Our starting design was a nanobody of 116 residues, set against a pyridoxamine 5'-phosphate oxidase N-terminal domain-containing protein from Actinomycetota. Every structure here was predicted, and every change in binding was computed from those structures rather than measured.

The target: MAIADEQFISFTTFRRSGEAVATPTWVVAVSDGRVGFWTAMDTGKTKRLAHTPRVLLQPSDRRGKVKDSTTPVEGTAEMVRSGALFDEVQGRVREKYGFMTKVTKVLSTLGPQGRKGLTYADTVVLVRLAEQAG

The starting nanobody: QLQLVESGGGLVQAGGSMRLSCAASGTISDYIVGWHRQAPGKQRELVAKIFRDRTGYDDSVKGRFTISRDNTKNTVYLQMNSLKVEDTAVYYCAAEPDNMPGIPYWGQGTQVTVSS

Modelled complex:
């Protein structure tokens, strides 16, 4: 099963030391052949991506437990905060994950992005996978 | 597979102070972290939440409780001052990934008992 067809992936980023940090995330296909998901800027994963774009993706459950008989896929990530690909990923995440994309009013009081109704989604991560050329 | 362990609970007299800790097995800077509490016979309620450089508090604890985070220690704290008997509860740490709202991990809780 292709990475973009999964409900959840374990998304691994790296500290400068080389230490791997895995978090669960959603995933969608992107029209340019990459995969993507949304996240918030100034979190651990976005800070790590700012200096180290190498990532690993692996099918997982919603808590990040990787699926049996799968192996991680290497990729290269970039982040965008506006533009056509940003809007595309935003739309595809909303389509694939439905009402789970709602942001509660409690989260909207935590920062300026809450005034837009989505506090988690000011940044899109785009990943080109090493083994999904085709 | 983030694991959360609360500590620092116990018995304290009303008017006293106590500091709770929530130690994570992994990097918490990717998570929205909050403290919840559940008093006997009541529903679990959000007490305080921290995300990036922002914090939020329930009105019943504003001015008395402070949430803070140390990303280098992967630990979130709840400093509780001017404690009241009604603050008696099991306190739970919760973390949710910043990109998948509504899917929190929970700790097992720590008991706080405020005696008069």
């Amino acid at each position: 099963m292709a990475i973009a067809d999964e409900q959840f992936i374990s998304f691994t980023t790296f500290r400068r030391s080389g230490e791997a940090v895995a978090t669960p995330t959603w995933v969608v296909a992107v029209s340019d052949g990459r995969v993507g998901f949304w996240t918030a800027m100034d979190t651990g994963k976005t800070k790590r991506l700012a200096h180290t774009p190498r990532v690993l993706l692996q099918p997982s459950d919603r808590r990040g437990k990787v699926k049996d008989s799968t192996t991680p896929v290497e990729g290269t990530a970039e982040m965008v905060r506006s533009g056509a690909l940003f809007d595309e990923v935003q739309g595809r995440v909303r389509e694939k994950y439905g009402f789970m994309t709602k942001v509660t009013k409690v989260l909207s009081t935590l920062g300026p992005q809450g005034r837009k109704g989505l506090t988690y989604a000011d940044t899109v991560v785009l990943v080109r996978l090493a083994e999904q050329a085709g | 597979q983030l694991q959360l362990v609360e500590s620092g609970g116990g018995l304290v007299q009303a008017g006293g102070s106590m500091r709770l800790s929530c130690a994570a097995s992994g990097t918490i800077s990717d998570y929205i972290v909050g403290w919840h509490r559940q008093a006997p016979g009541k529903q679990r309620e959000l007490v305080a939440k921290i995300f990036r450089d922002r914090t939020g508090y329930d009105d019943s604890v504003k001015g008395r409780f402070t949430i803070s985070r140390d990303n280098t220690k992967n630990t979130v704290y709840l400093q509780m001052n001017s404690l009241k008997v009604e603050d008696t509860a099991v306190y739970y740490c919760a973390a949710e990934p910043d990109n998948m709202p509504g899917i929190p991990y929970w700790g097992q809780g720590t008991q706080v008992t405020v005696s008069s």

All three binding loops met the target. In CDR1, Asp30 formed a salt bridge with target Arg48 and hydrogen-bonded to the backbone of target Gly44 and Lys45. In CDR2, Phe51 lay against target Ala40 and Thr43. In CDR3, Asp98 paired with target Lys45, Asn99 made a backbone hydrogen bond to target Trp38, and Met100 nestled among target Phe8, Pro24, Thr25 and Trp26.

## Step 1: Three aromatics

Mutating the binder's lysine 49 to tryptophan, arginine 52 to phenylalanine and aspartate 98 to tryptophan sent computed binding far down. Arg52 and Asp98 had formed salt bridges with target Asp122 and Lys45, which aromatic rings cannot do. The variant could not be placed reliably, and no single mutation could be blamed.

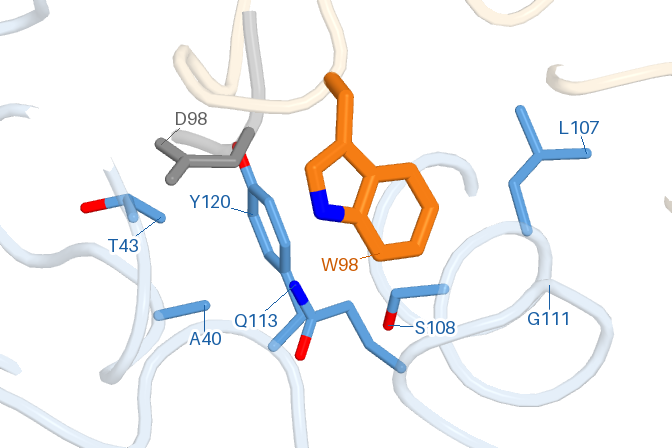
Aspartate 98 to tryptophan, with the old side chain gray, the new one orange, and target residues including Ala40, Thr43 and Tyr120 blue. These views use one predicted model apiece and draw its polar contacts as dashes; the description keeps to bonds found in a majority of the models.

## Step 2: Position 98 alone

By itself, aspartate 98 to tryptophan ranked far worse than the start, again with an uncertain placement. The aspartate had hydrogen-bonded to target Thr39 while pairing with target Lys45, so this polar site probably needed a small, negative side chain.

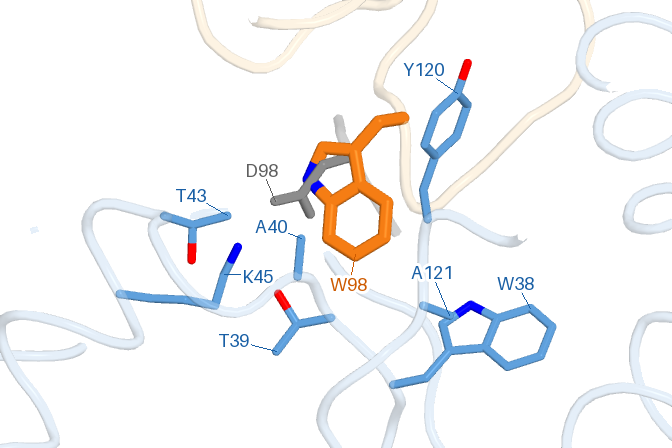
Aspartate 98 to tryptophan, near target Trp38, Thr39 and Lys45.

## Step 3: Across the loops

Together, isoleucine 32 to threonine, glycine 56 to aspartate and isoleucine 103 to leucine left predicted affinity about level. Position 32 traded target Leu107 and Tyr120 for Leu110, and Asp56 found no lasting partner. Leu103 kept target Phe8 but exchanged Arg62 for the target's own Met100. The start remained the baseline, our best design so far.

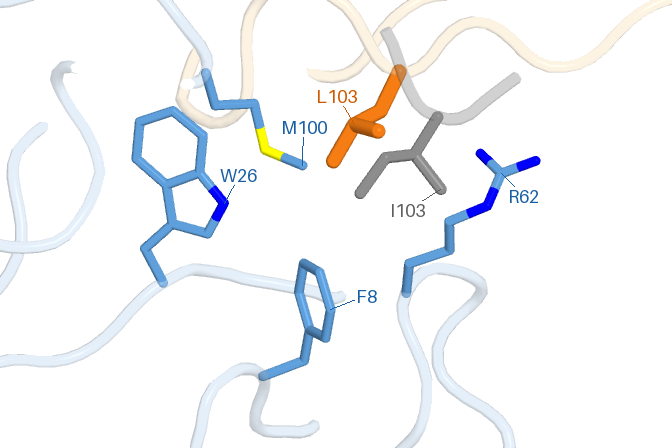
Isoleucine 103 to leucine, with target Phe8, Arg62 and Met100.

## Step 4: Position 29

With serine 29 to aspartate, predicted affinity rose, and the mutation was kept. Both side chains only grazed target Thr43, Gly44 and Arg48, so direct contacts did not explain the gain. A negative charge near that arginine may have added longer-range attraction.

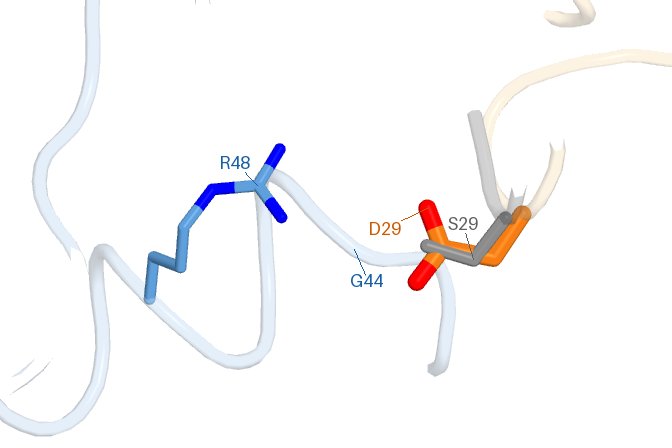
Serine 29 to aspartate, beside target Gly44 and Arg48.

## Step 5: Position 99

Asparagine 99 to serine ranked better and joined the baseline. Serine kept the backbone hydrogen bond to target Trp38, stayed against target Thr25 and Thr39, and added a hydrogen bond to the backbone of target Pro24. Its short side chain seemed to fit these strands more comfortably.

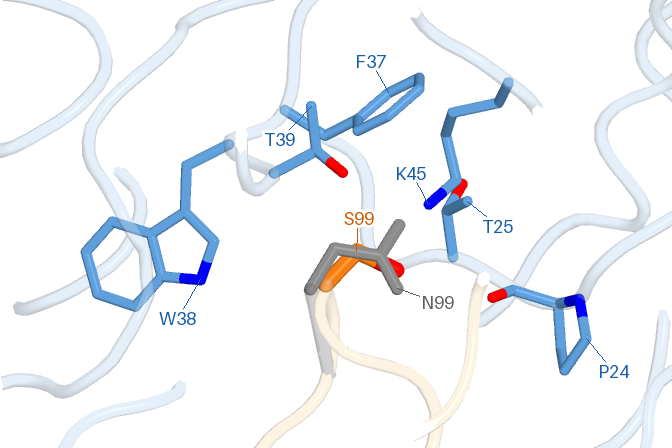
Asparagine 99 to serine, among target Pro24, Thr25, Trp38 and Thr39.

## Step 6: Position 101

Proline 101 to asparagine was expected to hurt, and was dropped. Asparagine still touched target Trp26 and even reached target Tyr120. Proline's rigid, nonpolar ring may have done more to shape the loop and complement the tryptophan.

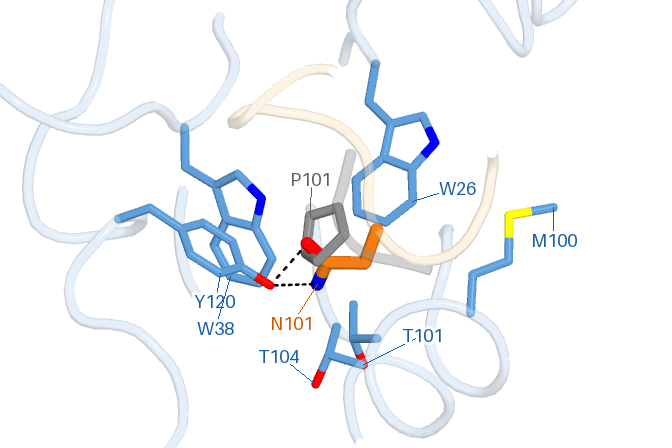
Proline 101 to asparagine, with target Trp26, Trp38 and Tyr120.

## Step 7: Position 32

After isoleucine 32 to serine, computed binding went up, giving a new baseline. Contact with target Tyr120 faded, but hydrogen bonds appeared from binder Leu2 to target Arg63 and from binder Asp98 to target Thr43. Perhaps the smaller residue let the nanobody settle differently.

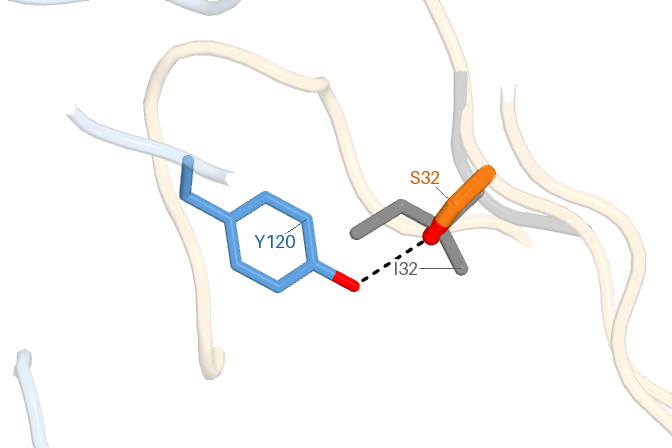
Isoleucine 32 to serine, next to target Tyr120.

## Step 8: Position 56

Glycine 56 to glutamate ranked about the same, so the baseline stood. Glycine had merely brushed target Leu107, Thr109 and Leu110, and glutamate, like aspartate earlier, held no consistent contact.

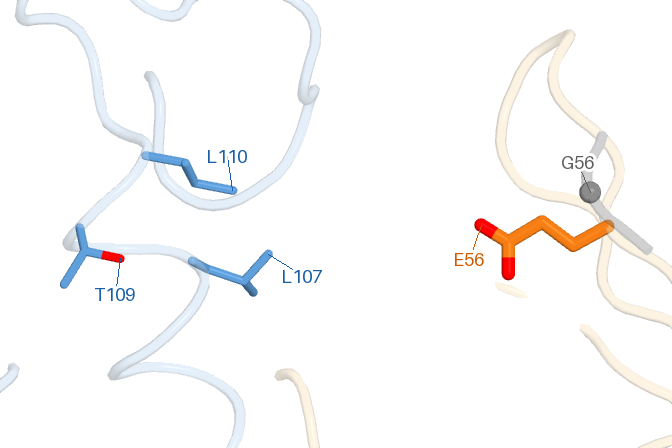
Glycine 56 to glutamate, with target Leu107, Thr109 and Leu110.

## Step 9: Position 51

Phenylalanine 51 to tyrosine made predicted affinity fall sharply. The ring still lay against target Ala40 and Tyr120, but binder Leu2 and Asp29 lost their backbone hydrogen bonds to target Arg63 and Gly44. Accommodating the extra hydroxyl may have disturbed the wider interface, and phenylalanine stayed.

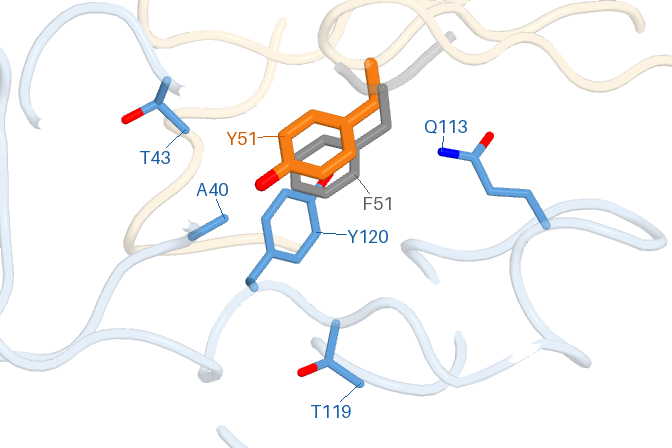
Phenylalanine 51 to tyrosine, among target Ala40, Thr43 and Tyr120.

## Step 10: Positions 32, 52 and 104

A variant combining serine 32 to isoleucine, arginine 52 to isoleucine and proline 104 to leucine was predicted to bind better, and became the baseline. Ile32 returned to target Tyr120, and Leu104 lightly touched target Arg62. Position 52 gave up its bonds to target Met41 and Asp122 and rested against target Asp42.

Nearby, binder Asp98 swapped its hydrogen bond to target Thr43 for one to the backbone of target Ala40. No mutation could take sole credit, but the Arg52 salt bridge was evidently dispensable in this combination.

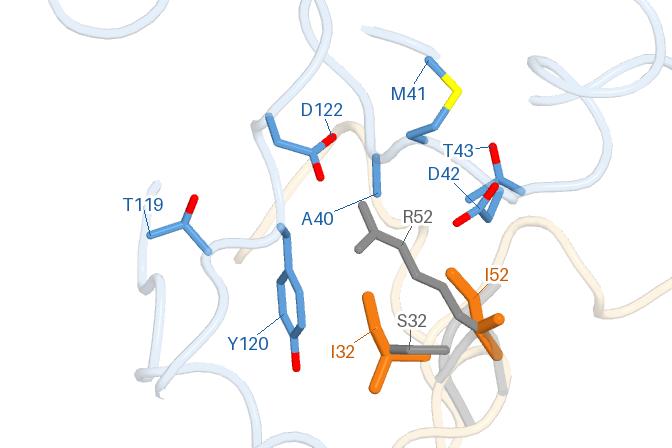
Arginine 52 to isoleucine and serine 32 to isoleucine, with target Met41, Asp42, Tyr120 and Asp122.

## Step 11: Position 49

Lysine 49 to leucine ranked worse and was set aside. Lysine had hydrogen-bonded to target Tyr120, whereas leucine met target Val106 and Leu110 as the nanobody shifted. That nonpolar contact apparently did not repay the lost bond and the loosened binder N-terminus.

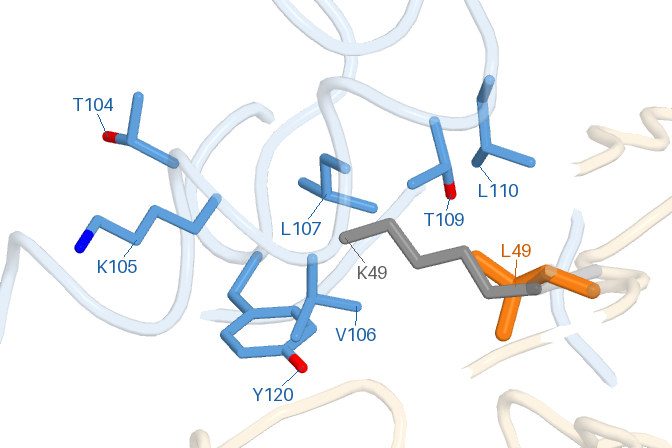
Lysine 49 to leucine, near target Val106, Leu110 and Tyr120.

## Step 12: Position 100

When the binder's methionine 100 went to isoleucine, computed binding went down steeply. Its target neighbours were still Phe8, Pro24, Thr25 and Trp26, yet the nanobody moved and its Ser99 lost the backbone bond to target Trp38. Isoleucine branches close to the backbone and probably could not fit like the flexible methionine, which was retained.

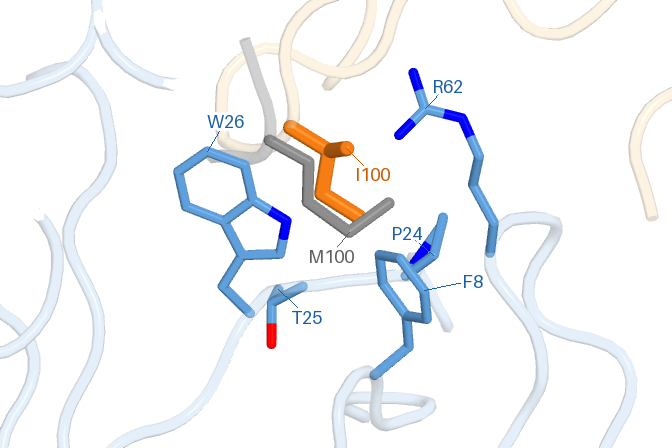
Methionine 100 to isoleucine, among target Phe8, Pro24, Thr25 and Trp26.

## Step 13: Back to position 51

Phenylalanine 51 to valine was expected to hurt, leaving the baseline unchanged. In a shifted complex, valine kept target Thr43 and reached Leu118 but lost Ala40 and Tyr120. Taken with the tyrosine result, this suggested a site suited to a plain aromatic ring.

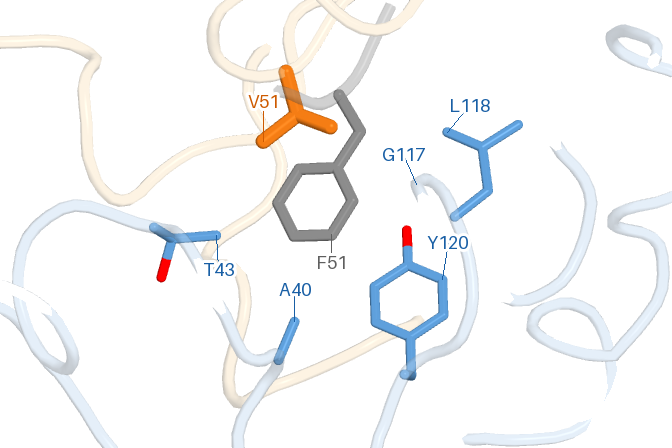
Phenylalanine 51 to valine, with target Ala40, Thr43, Leu118 and Tyr120.

## Step 14: Back to position 49

With lysine 49 to isoleucine, predicted affinity fell, so lysine stayed. The nanobody moved, isoleucine settled against target Val106, Leu107 and Leu110, and the hydrogen bond to target Tyr120 disappeared. Both branched replacements thus pointed to the value of lysine's polar tip.

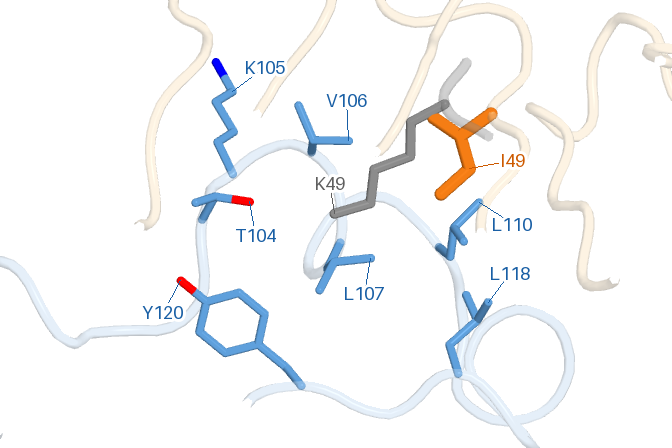
Lysine 49 to isoleucine, near target Val106, Leu107, Leu110 and Tyr120.

## Step 15: Along CDR3

Glutamate 96 to tyrosine, serine 99 to aspartate and proline 101 to asparagine together ranked far worse, and none was kept. As the binder shifted, Tyr96 reached target Leu107, Asp99 lacked serine's bond to target Pro24, and Asn101 left target Trp26 and Trp38 for Thr104. Asn101 had ranked worse alone on an earlier baseline, but its share here was unclear.

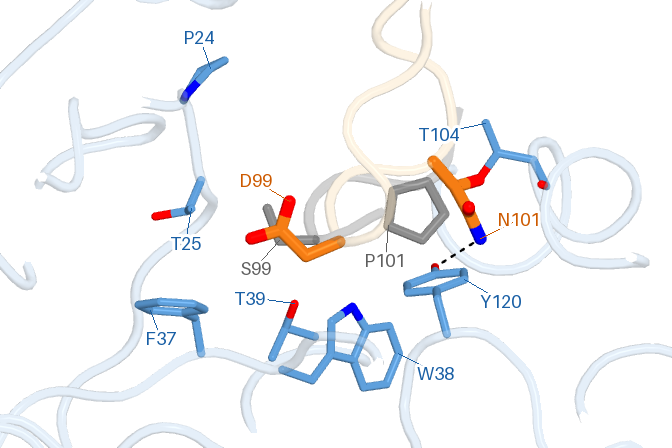
Serine 99 to aspartate and proline 101 to asparagine, with target Pro24, Trp38 and Thr104.

## Step 16: Position 27

Threonine 27 to glutamine left computed binding essentially unchanged and was not adopted. The longer side chain hydrogen-bonded to target Arg15, which threonine had only skimmed, while binder Gln1 lost touch with target Lys65. A new hydrogen bond may gain little when it replaces bonds to water.

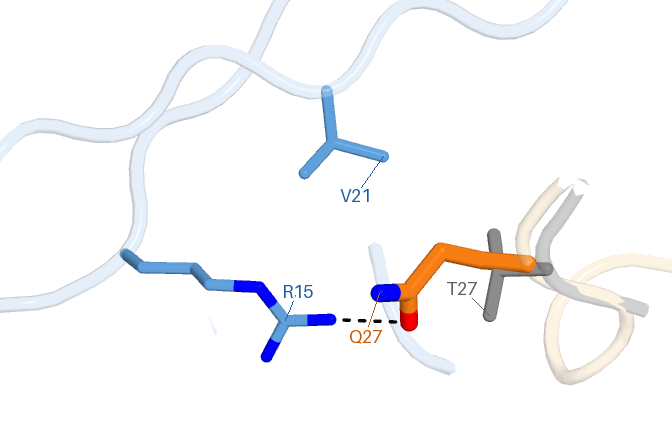
Threonine 27 to glutamine, beside target Arg15 and Val21.

## Step 17: Position 54

The arginine 54 to glycine variant was predicted to bind far worse and was discarded. Contact with target Leu118 vanished, and binder Phe51 came away from target Ala40, Thr43 and Tyr120. Arginine may have braced CDR2, or glycine may have made it too flexible.

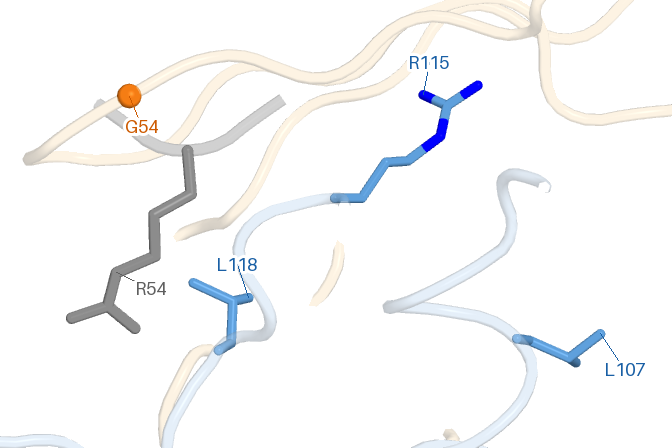
Arginine 54 to glycine, with target Leu107, Arg115 and Leu118.

## Step 18: Position 52

Isoleucine 52 to tyrosine ranked worse than the baseline. Tyrosine left target Asp42 for Thr43 and hydrogen-bonded to the backbone of target Gly44, while binder Asp29 and Asp30 lost their bonds to that glycine. The large ring seemed to compete with CDR1 for the same spot.

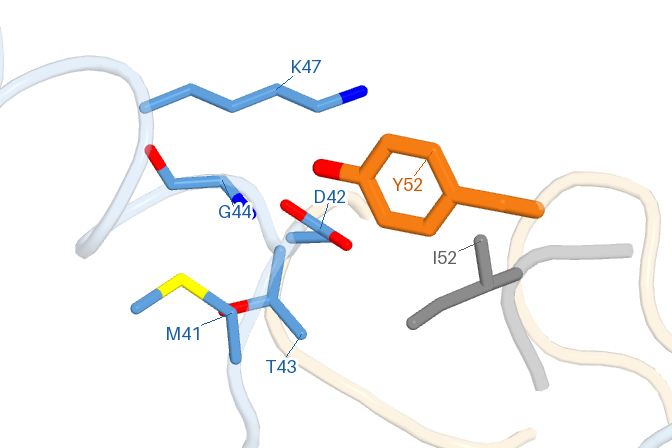
Isoleucine 52 to tyrosine, near target Asp42, Thr43 and Gly44.

## The overall picture

The best design came from step 10 and ranked far better than the start, with a confidently predicted interface. It carried serine 29 to aspartate, arginine 52 to isoleucine, asparagine 99 to serine and proline 104 to leucine.

Its sequence: QLQLVESGGGLVQAGGSMRLSCAASGTIDDYIVGWHRQAPGKQRELVAKIFIDRTGYDDSVKGRFTISRDNTKNTVYLQMNSLKVEDTAVYYCAAEPDSMPGILYWGQGTQVTVSS

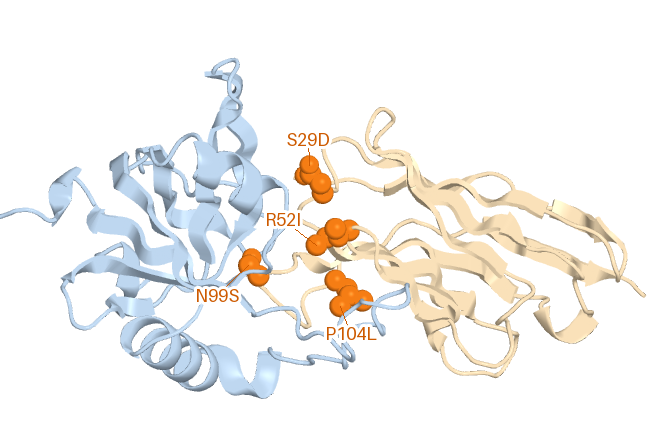
The final complex, with the target pale blue, the binder pale orange, and side chains that differ from the start as orange spheres.

So what did this target want? In CDR3, the predictions favored aspartate at 98 for target Thr39 and Lys45, a small hydroxyl at 99 for the strand backbone, and flexible methionine at 100 and proline at 101 against the target's aromatics. In CDR1, they favored acidic residues at 29 and 30, facing the target helix bearing Gly44, Lys45 and Arg48. In CDR2, they favored Lys49 and Phe51 at target Tyr120, Arg54 at target Leu118, and isoleucine over tyrosine at 52.

Binder positions 27, 32 and 56 looked more tolerant. The predictions argued against tryptophan at 98, isoleucine at 100, asparagine at 101, branched nonpolar residues at 49, glycine at 54, and either shrinking Phe51 or giving it a hydroxyl.